# A nanobody's interface with a glutaredoxin domain-containing protein

The target was a glutaredoxin domain-containing protein from Actinomycetes: MPDLTRTMSHRDDALRVVMWTKPGCAACARTEKLLTRHDVPVLEEDMTAEILQFAADMGFREAPVVLGVRPDGTSTWWAGLDFTRIAEFVGLARKERDHV

The starting nanobody, numbered sequentially like the target, was: QVQLQESGGGLVQAGGSLRLSCAASGRTSDVLSFGWFRKAPGKEREFVAAIKWSDGSTYYADSVKGRFAFSRDNAKNTVYLQMNSLKPEDTAVYYCVADLLPYIDTRLVDYLGYWGQGTQVTVSS

Predicted starting complex, target first:
């Protein structure tokens, strides 16, 4: 007898990051290390033609290409090693840990 | 942040048609694409169709090409899946997804996408 299971959205943790990376990319390694060391949830993906084209349309020419999703549901894209964006998301992760 | 409400499912005889709707509300400004997936008992979830929000371009799974048409109504934040020439193998729960990428990546959609609760489509032979 098959189970009829309805699918539900489980967006309990809104803070999250996806990074698209290339082999041998120092900026990618540094970005990943700084984010994960500070408990930012990061999913790494290999760069794809689709993301490269989308990034080019946004004016980005560097790796990594990064999508950050904030706890309030807003999001931002960046490219390359961006300490301002990294610090922003590290700060958001601190607030989430201190949130009771 | 984004809530999706599907409608339009039901029972239809083979060869018939149905039109599914998915109305989006909430924080929709960052949504860059919409898609439909379906789940039948005993089968893996299957990608059906997607639409890029910015220009309305569409793409489809091979199993539905030529029979299903995906469209949008920008004013209503609503997307539609017109399903023609329905077959018993189209029987499934159909789920709408709103995605933060400009296309649906089946690996990332559970990480980035917002999902509706599904609508049942049953095609009798």
């Amino acid at each position: 007898m098959p189970d009829l299971t309805r699918t539900m959205s489980h967006r309990d943790d809104a803070l999250r990051v996806v990074m698209w990376t290339k082999p041998g990319c120092a900026a990618c390694a540094r970005t990943e290390k700084l984010l994960t060391r500070h408990d930012v949830p990061v999913l790494e993906e290999d760069m794809t033609a689709e993301i490269l084209q989308f990034a080019a349309d946004m004016g980005f020419r560097e790796a990594p290409v990064v999508l950050g999703v904030r706890p309030d549901g807003t999001s931002t894209w960046w490219a390359g090693l961006d300490f301002t964006r990294i610090a922003e998301f590290v700060g958001l992760a601190r607030k989430e840990r201190d949130h009771v | 942040q984004v809530q999706l409400q599907e409608s339009g499912g039901g029972l239809v005889q083979a060869g018939g048609s149905l039109r599914l709707s998915c109305a989006a509300s909430g924080r929709t400004s960052d949504v860059l694409s919409f898609g439909w997936f379906r789940k039948a008992p005993g089968k893996e979830r299957e990608f059906v169709a997607a639409i890029k929000w910015s220009d309305g371009s569409t793409y489809y799974a091979d199993s539905v090409k030529g029979r299903f048409a995906f469209s949008r109504d920008n004013a209503k934040n609503t997307v539609y899946l017109q399903m023609n020439s329905l077959k018993p193998e189209d029987t499934a729960v159909y789920y709408c997804v709103a995605d933060l990428l400009p296309y649906i990546d089946t690996r990332l959609v559970d990480y980035l996408g917002y999902w509706g609760q599904g609508t049942q489509v049953t095609v009798s032979s």

Every structure and binding outcome described here came from computation rather than experiment.

## CDR3 on the target's strands

The first candidate, Y111F/G113D, was predicted to bind far more weakly than the starting design. In the binder's CDR3, Y111 had rested against the target's R16, V18 and L43, with hydrogen bonds from its backbone to R11 and R16 and from its hydroxyl to the backbone of V17. Phenylalanine lacks that hydroxyl, while aspartate added bulk and charge where G113 had only grazed the target's R11. The candidate could not be placed reliably on the target, and neither mutation could be blamed alone.

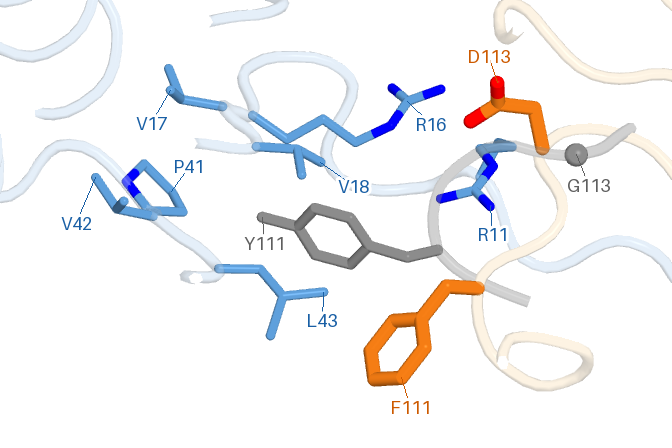
Y111F/G113D is laid onto the earlier pose near the target's R11, R16, V18 and L43, with old side chains gray, new ones orange and target residues blue. Each close-up shows one of several predicted models, with close polar atoms joined by dashes; the text follows the consensus of the predictions, so the two can differ.

In the L101F candidate, the modelled interaction with the target was weakened. L101 of CDR3 had sat against the target's strand residues W20 and W77. Phenylalanine kept both and also reached the target's I51, but the binder's L108 lost contact with the target's L43. The larger ring may have disturbed the fit of the rest of the loop.

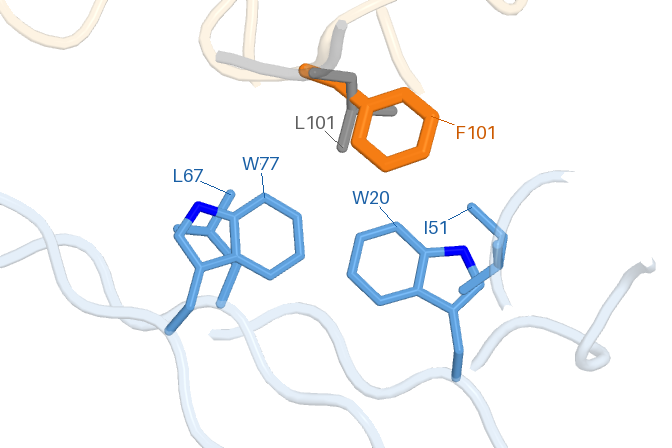
L101F is shown among the target's W20, I51, L67 and W77.

## CDR1 and CDR2 alongside CDR3

Predicted engagement of the target by the D55S candidate waned sharply. D55, in CDR2, had made no lasting contact with the target, and the candidate had no dependable binding arrangement. The contacts did not explain the loss, though the aspartate may have helped shape its own loop.

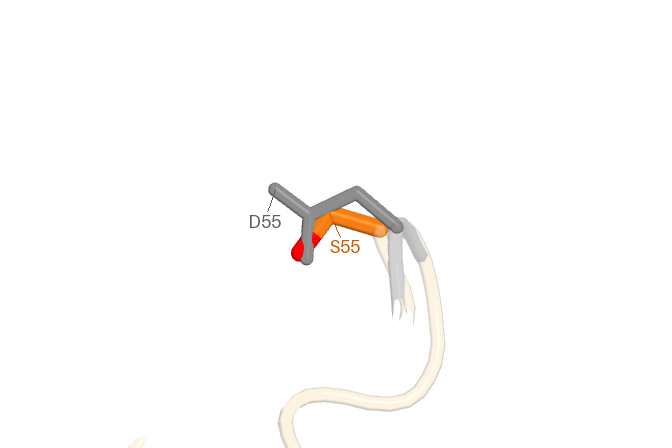
D55S is laid onto the earlier pose, with no target residue close enough to draw.

The binder was next altered by F34M, and its computed grip loosened greatly. F34, in CDR1, also lacked a lasting target contact, and the methionine version could not be positioned with confidence. Trading a rigid ring for a flexible chain might have changed how the loops were supported.

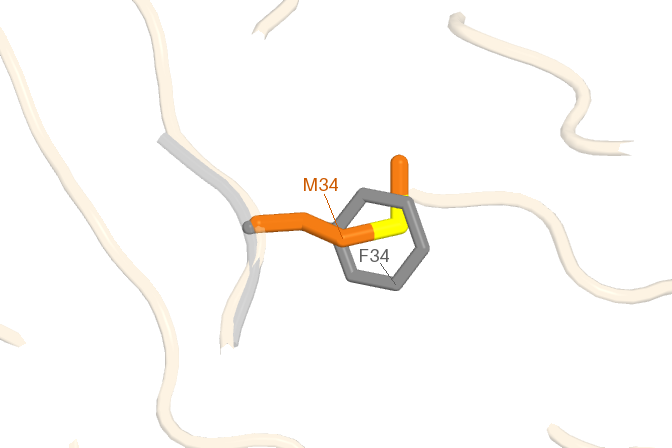
F34M is laid onto the earlier pose, with no target residue near enough to appear.

The expected effect of Y111W/G113D on affinity was strongly detrimental. Tryptophan offered a larger ring where the binder's Y111 had met the target's R16, V18 and L43, but no hydroxyl for the V17 backbone, and no reliable complex emerged. This candidate shared G113D with the first, so the aspartate could have contributed to both losses.

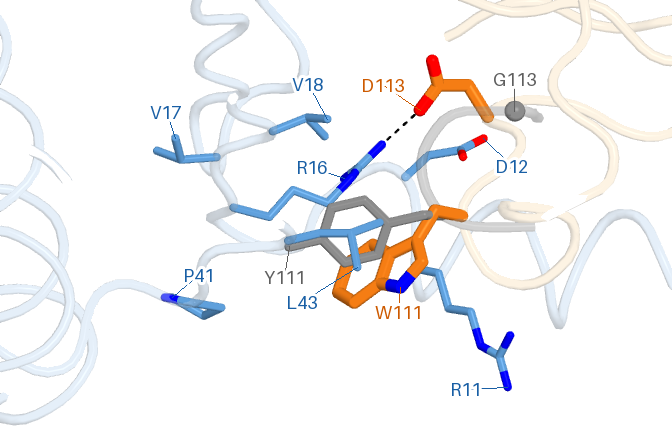
Y111W/G113D is shown with the target's R11, D12, R16, V18 and L43.

Against the starting design, still the best so far, D30T/L108V was predicted to be far weaker. D30 of CDR1 had hydrogen-bonded to the backbone and side chain of the target's S75, while L108 of CDR3 had lain against the target's W20, L43 and E45. Threonine and valine branch close to the backbone and may have lacked the reach, but the candidate's placement was too uncertain to tell.

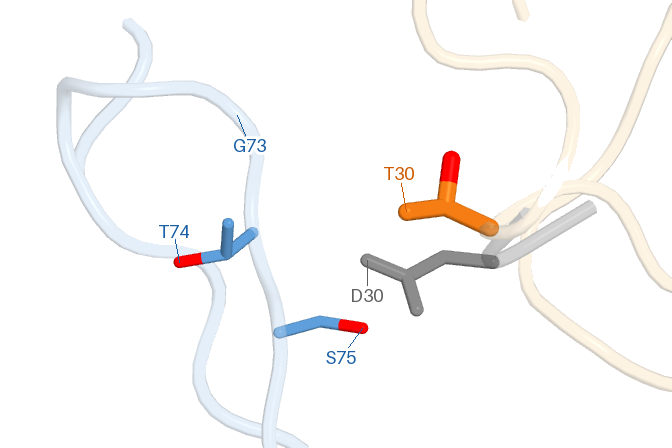
D30T is laid onto the earlier pose beside the target's G73, T74 and S75.

## The target's helix and neighbouring strands

In the F34M/Y103F candidate, the predicted interaction was strengthened, and this became the best design so far. Like the tyrosine before it, F103 of CDR3 lay against the target's helix residues E50 and I51. The binder's M34 still made no lasting contact, while its Y95 gained one with the target's M1.

Since F34M alone had fared badly, Y103F made the difference when methionine was present. Perhaps a ring without a polar hydroxyl better suited the target's I51 and the hydrocarbon part of E50. Y103F was never tried alone, so whether M34 helped it remained unknown. Both mutations were carried forward.

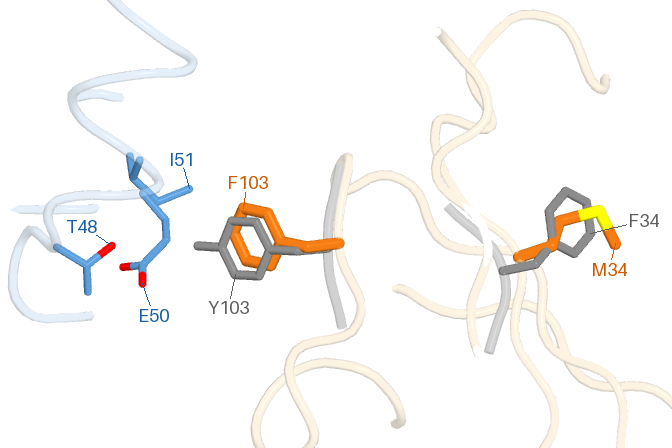
F34M/Y103F is shown with the target's T48, E50 and I51.

With Y111S, modelled engagement fell far below that of the new best design. There, the binder's Y111 had lain across the target's H10, R16, V18 and L43. Serine kept the backbone hydrogen bond to R16 but gave up all of this packing. As a single mutation, it suggested that the large side chain supplied much of the position's value.

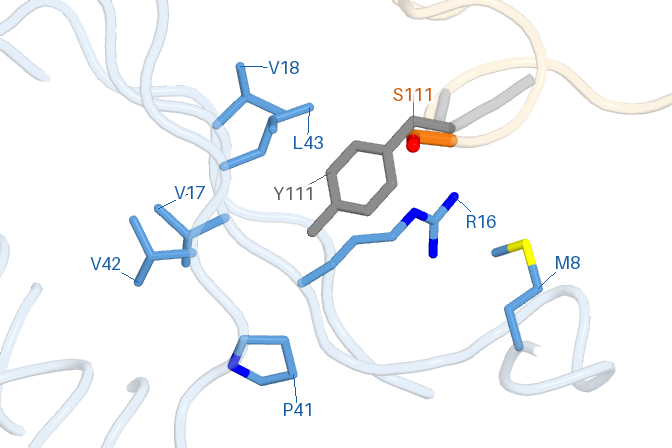
Y111S is shown with the target's M8, R16, V18 and L43.

The binder was then altered by F103R/G113E, which greatly loosened its predicted grip. Arginine replaced the ring that had met the target's E50 and I51, and glutamate replaced a CDR3 glycine with no persistent contact. Although arginine could in principle pair with E50, no trustworthy complex emerged. Either the lost ring or the lost flexibility of glycine could have mattered, as could the new charges.

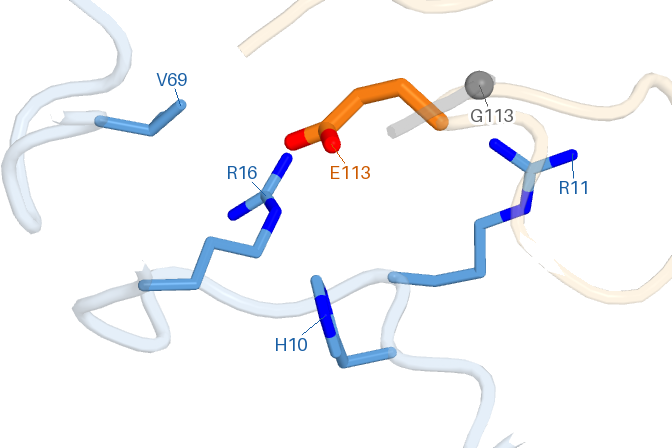
G113E is laid onto the earlier pose near the target's H10, R11, R16 and V69.

The effect of L101A on computed affinity was detrimental. Alanine lost leucine's contact with the target's W20 and only brushed W77. The binder's L32 and P102 gained contact with W77, while its Y95 left the target's M1. The new packing apparently could not replace a leucine seated against the tryptophans.

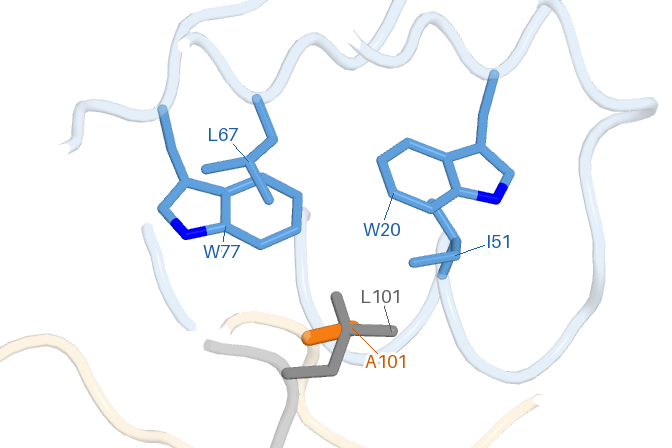
L101A is shown with the target's W20, I51, L67 and W77.

## The target's N-terminal loop and strand surface

Compared with the best design so far, D110N/Y114F was predicted to be about equivalent, and it was not carried forward. Both original CDR3 residues had only skimmed the target. The backbones of the binder's N110 and G113 now hydrogen-bonded to the target's H10, and F114 met the target's D12, while the binder's Y95 lost the target's M1. These added contacts with the N-terminal loop brought no net benefit.

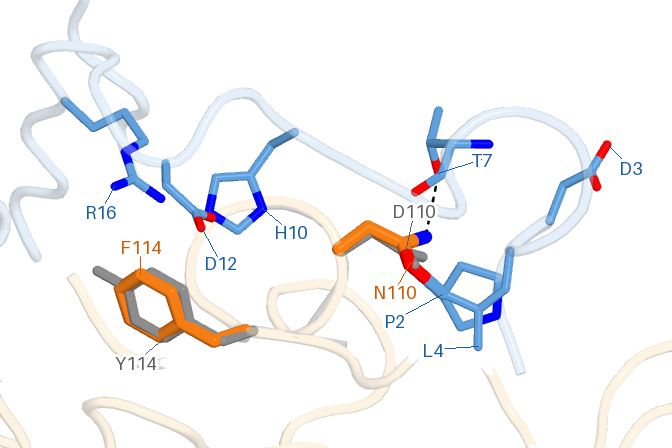
D110N/Y114F is shown with the target's D3, T7, H10, D12 and R16.

In the D30N/Y111G candidate, the modelled interaction was greatly weakened. The binder's N30 exchanged the hydrogen bonds to the target's S75 for one to the G73 backbone and contact with T74. G111 kept its backbone bond to the target's R16 but had no side chain to cover V18 and L43. The resemblance to Y111S pointed to the missing ring, although D30N may have contributed.

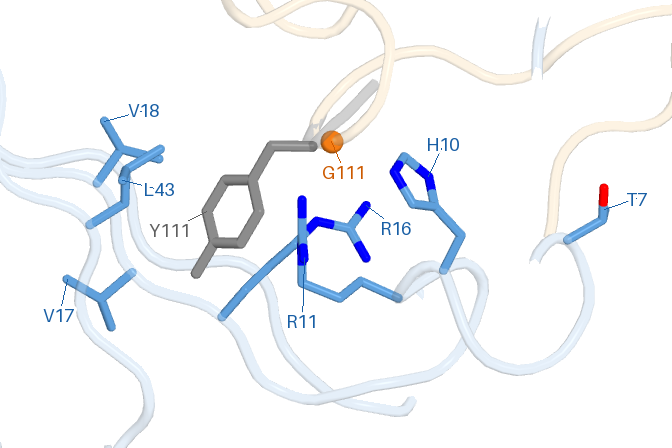
Y111G is shown with the target's H10, R16, V18 and L43.

Predicted engagement by the L101N candidate waned. Asparagine made only glancing contact with the target's W20 and I51. The binder's L32 and P102 picked up the target's W77, and P102 also reached I51, which the binder's F103 lost. With larger, smaller and polar replacements all faring worse, this site appeared to favor a nonpolar side chain of leucine's size.

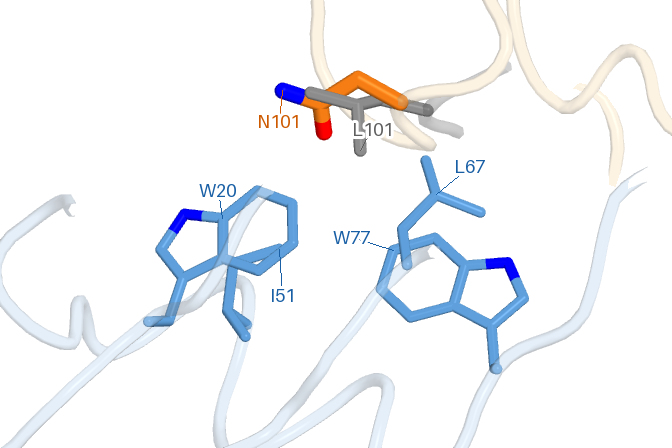
L101N is shown with the target's W20, I51, L67 and W77.

Altering CDR3 by R107L/L108F left the binder's computed grip far looser. R107 had formed a salt bridge with the target's E45, and L108 had rested against the target's W20 and E45. Leucine cannot form that charge pair, and phenylalanine needs more room than leucine. Without a reliable placement or either single mutation, the two explanations could not be separated.

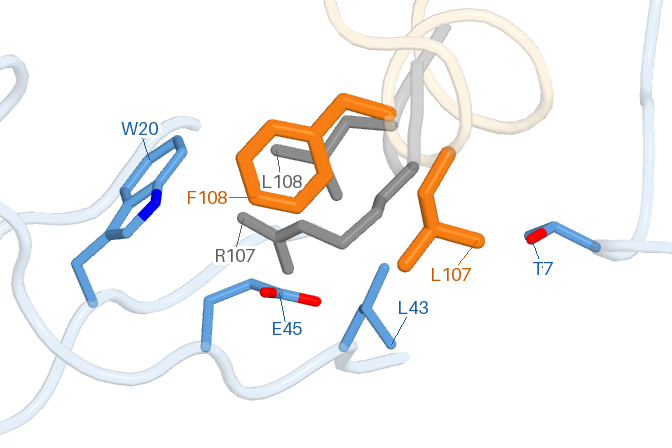
R107L/L108F is laid onto the earlier pose near the target's T7, W20, L43 and E45.

L100I/D110L had a strongly detrimental effect on predicted affinity. In CDR3, I100 contacted the target's L67 instead of V69, and L110 settled against the target's L4, where aspartate had loosely skirted the N-terminal loop. The binder's Y95 lost the target's M1. Isoleucine's different branching may have fitted the strand poorly, or a hydrophobic residue at 110 may have been ill suited to that largely polar loop.

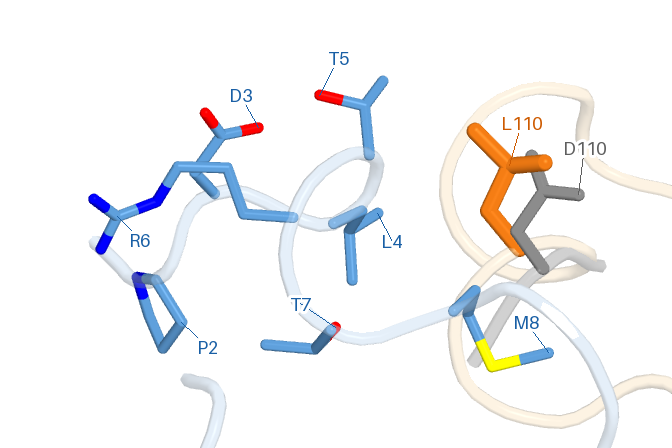
D110L is shown beside the target's D3, L4, R6, T7 and M8.

Against the best design so far, Y111Q/Y114D was computed to be far weaker. The candidate lacked both the ring that had covered the target's H10, R16, V18 and L43 and the one that had grazed its R16, V69 and G73. No dependable complex emerged. The loss was consistent with a need for Y111, although the new charge at 114 might also have hurt.

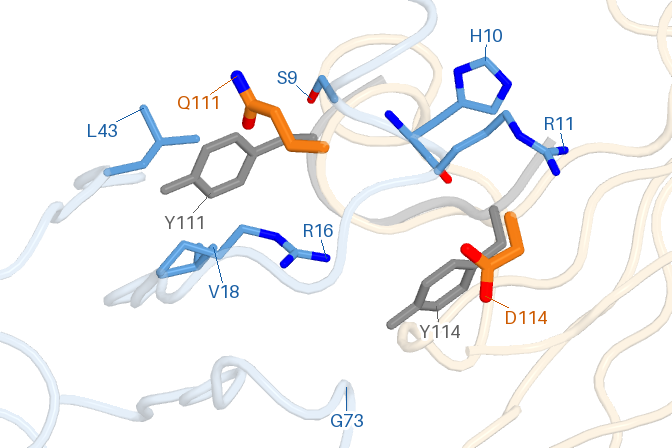
Y111Q/Y114D is shown with the target's H10, R16, V18, L43 and G73.

In the D30Y/D110G candidate, the predicted interaction was roughly preserved, and the best design stayed as it was. The binder's Y30 lay against the target's T74 and S75 in place of aspartate's hydrogen bonds, while G110 just brushed the target's R6. The binder's R27 gained the target's G73, and its Y95 lost M1. Packing may have compensated for the lost bonds, and neither aspartate seemed indispensable.

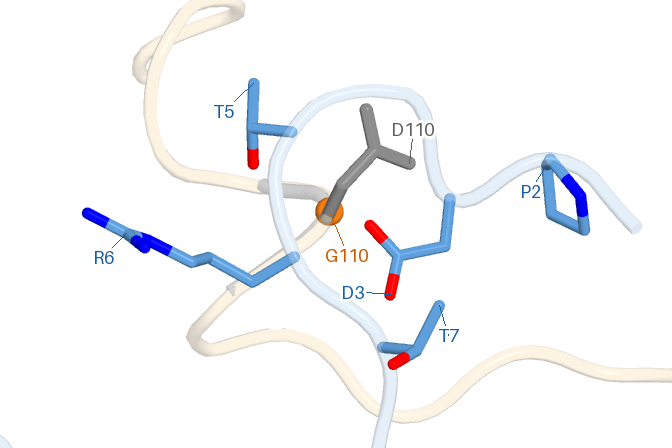
D110G is shown with the target's P2, D3, T5, R6 and T7.

## CDR2 and CDR3 outside the contact surface

Modelled engagement by the W53R candidate intensified, making it the best design so far. Neither tryptophan nor arginine at this CDR2 position touched the target consistently, so the contacts did not explain the gain. A positive charge might have complemented the target's acidic residues from a distance, or the mutation might have acted through the shape of the binder's loops.

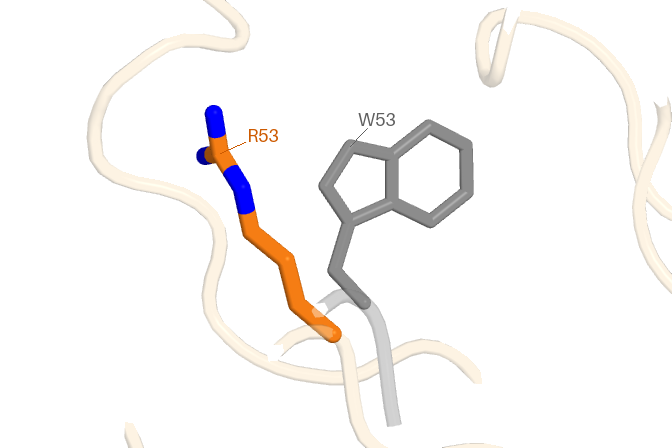
W53R is shown with no target residue close enough to draw.

That design was altered by D99S/D105S, and its predicted grip tightened, so both mutations were kept. Neither CDR3 position made lasting target contact before or after. Elsewhere, the binder's R27 gained packing with the target's G73 and its R107 with E45, while its L108 lost the target's L43. Removing negative charges may have eased repulsion from the target's E45 and E50 or let CDR3 settle differently, but neither serine could be credited alone.

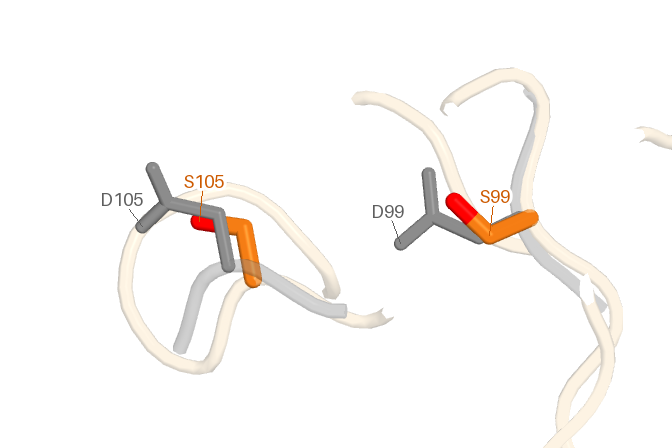
D99S/D105S is shown with no target residue near enough to appear.

## The whole interface

The best design overall carried F34M/W53R/D99S/Y103F/D105S and was predicted to bind far better than the start, with a confidently modelled interface. Its sequence was: QVQLQESGGGLVQAGGSLRLSCAASGRTSDVLSMGWFRKAPGKEREFVAAIKRSDGSTYYADSVKGRFAFSRDNAKNTVYLQMNSLKPEDTAVYYCVASLLPFISTRLVDYLGYWGQGTQVTVSS

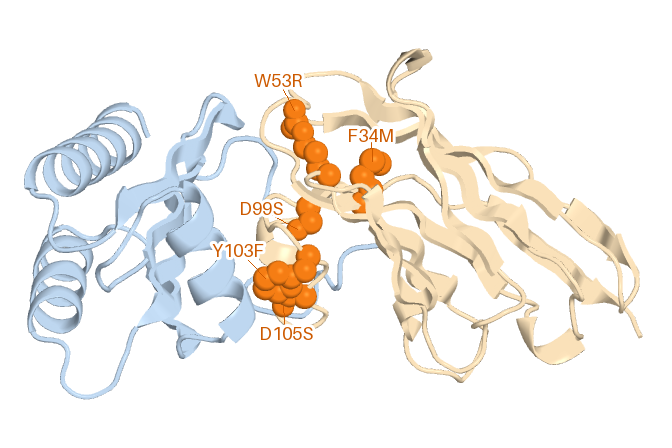
The final complex is shown with the target pale blue, the binder pale orange and side chains that differ from the start as orange spheres.

The predictions favored a binder that covered the target's strands with well-fitted CDR3 side chains. The clearest cases were Y111, against the target's R16, V18 and L43, and L101, against its W20 and W77. The binder's L100 and L112 extended this nonpolar surface over the target's V69, V18 and L67, while R107 and L108 met the target's E45 through a salt bridge and packing, though none of these was tested alone.

At the target's helix, the models favored phenylalanine at binder position 103, tested alongside M34, against E50 and I51. The binder's L32 and P102 covered the target's F54. In CDR1, R27 and D30 held the target's stretch from D72 to S75, with tyrosine a plausible alternative at 30.

Away from direct contact, the predictions favored arginine at binder position 53 and serines at 99 and 105 together. Removing negative charge was no general rule, however, as D55S showed. The changes they argued against were losing the ring at 111, making 101 larger, smaller or polar, introducing F34M alone and, less certainly, placing an acidic residue at 113.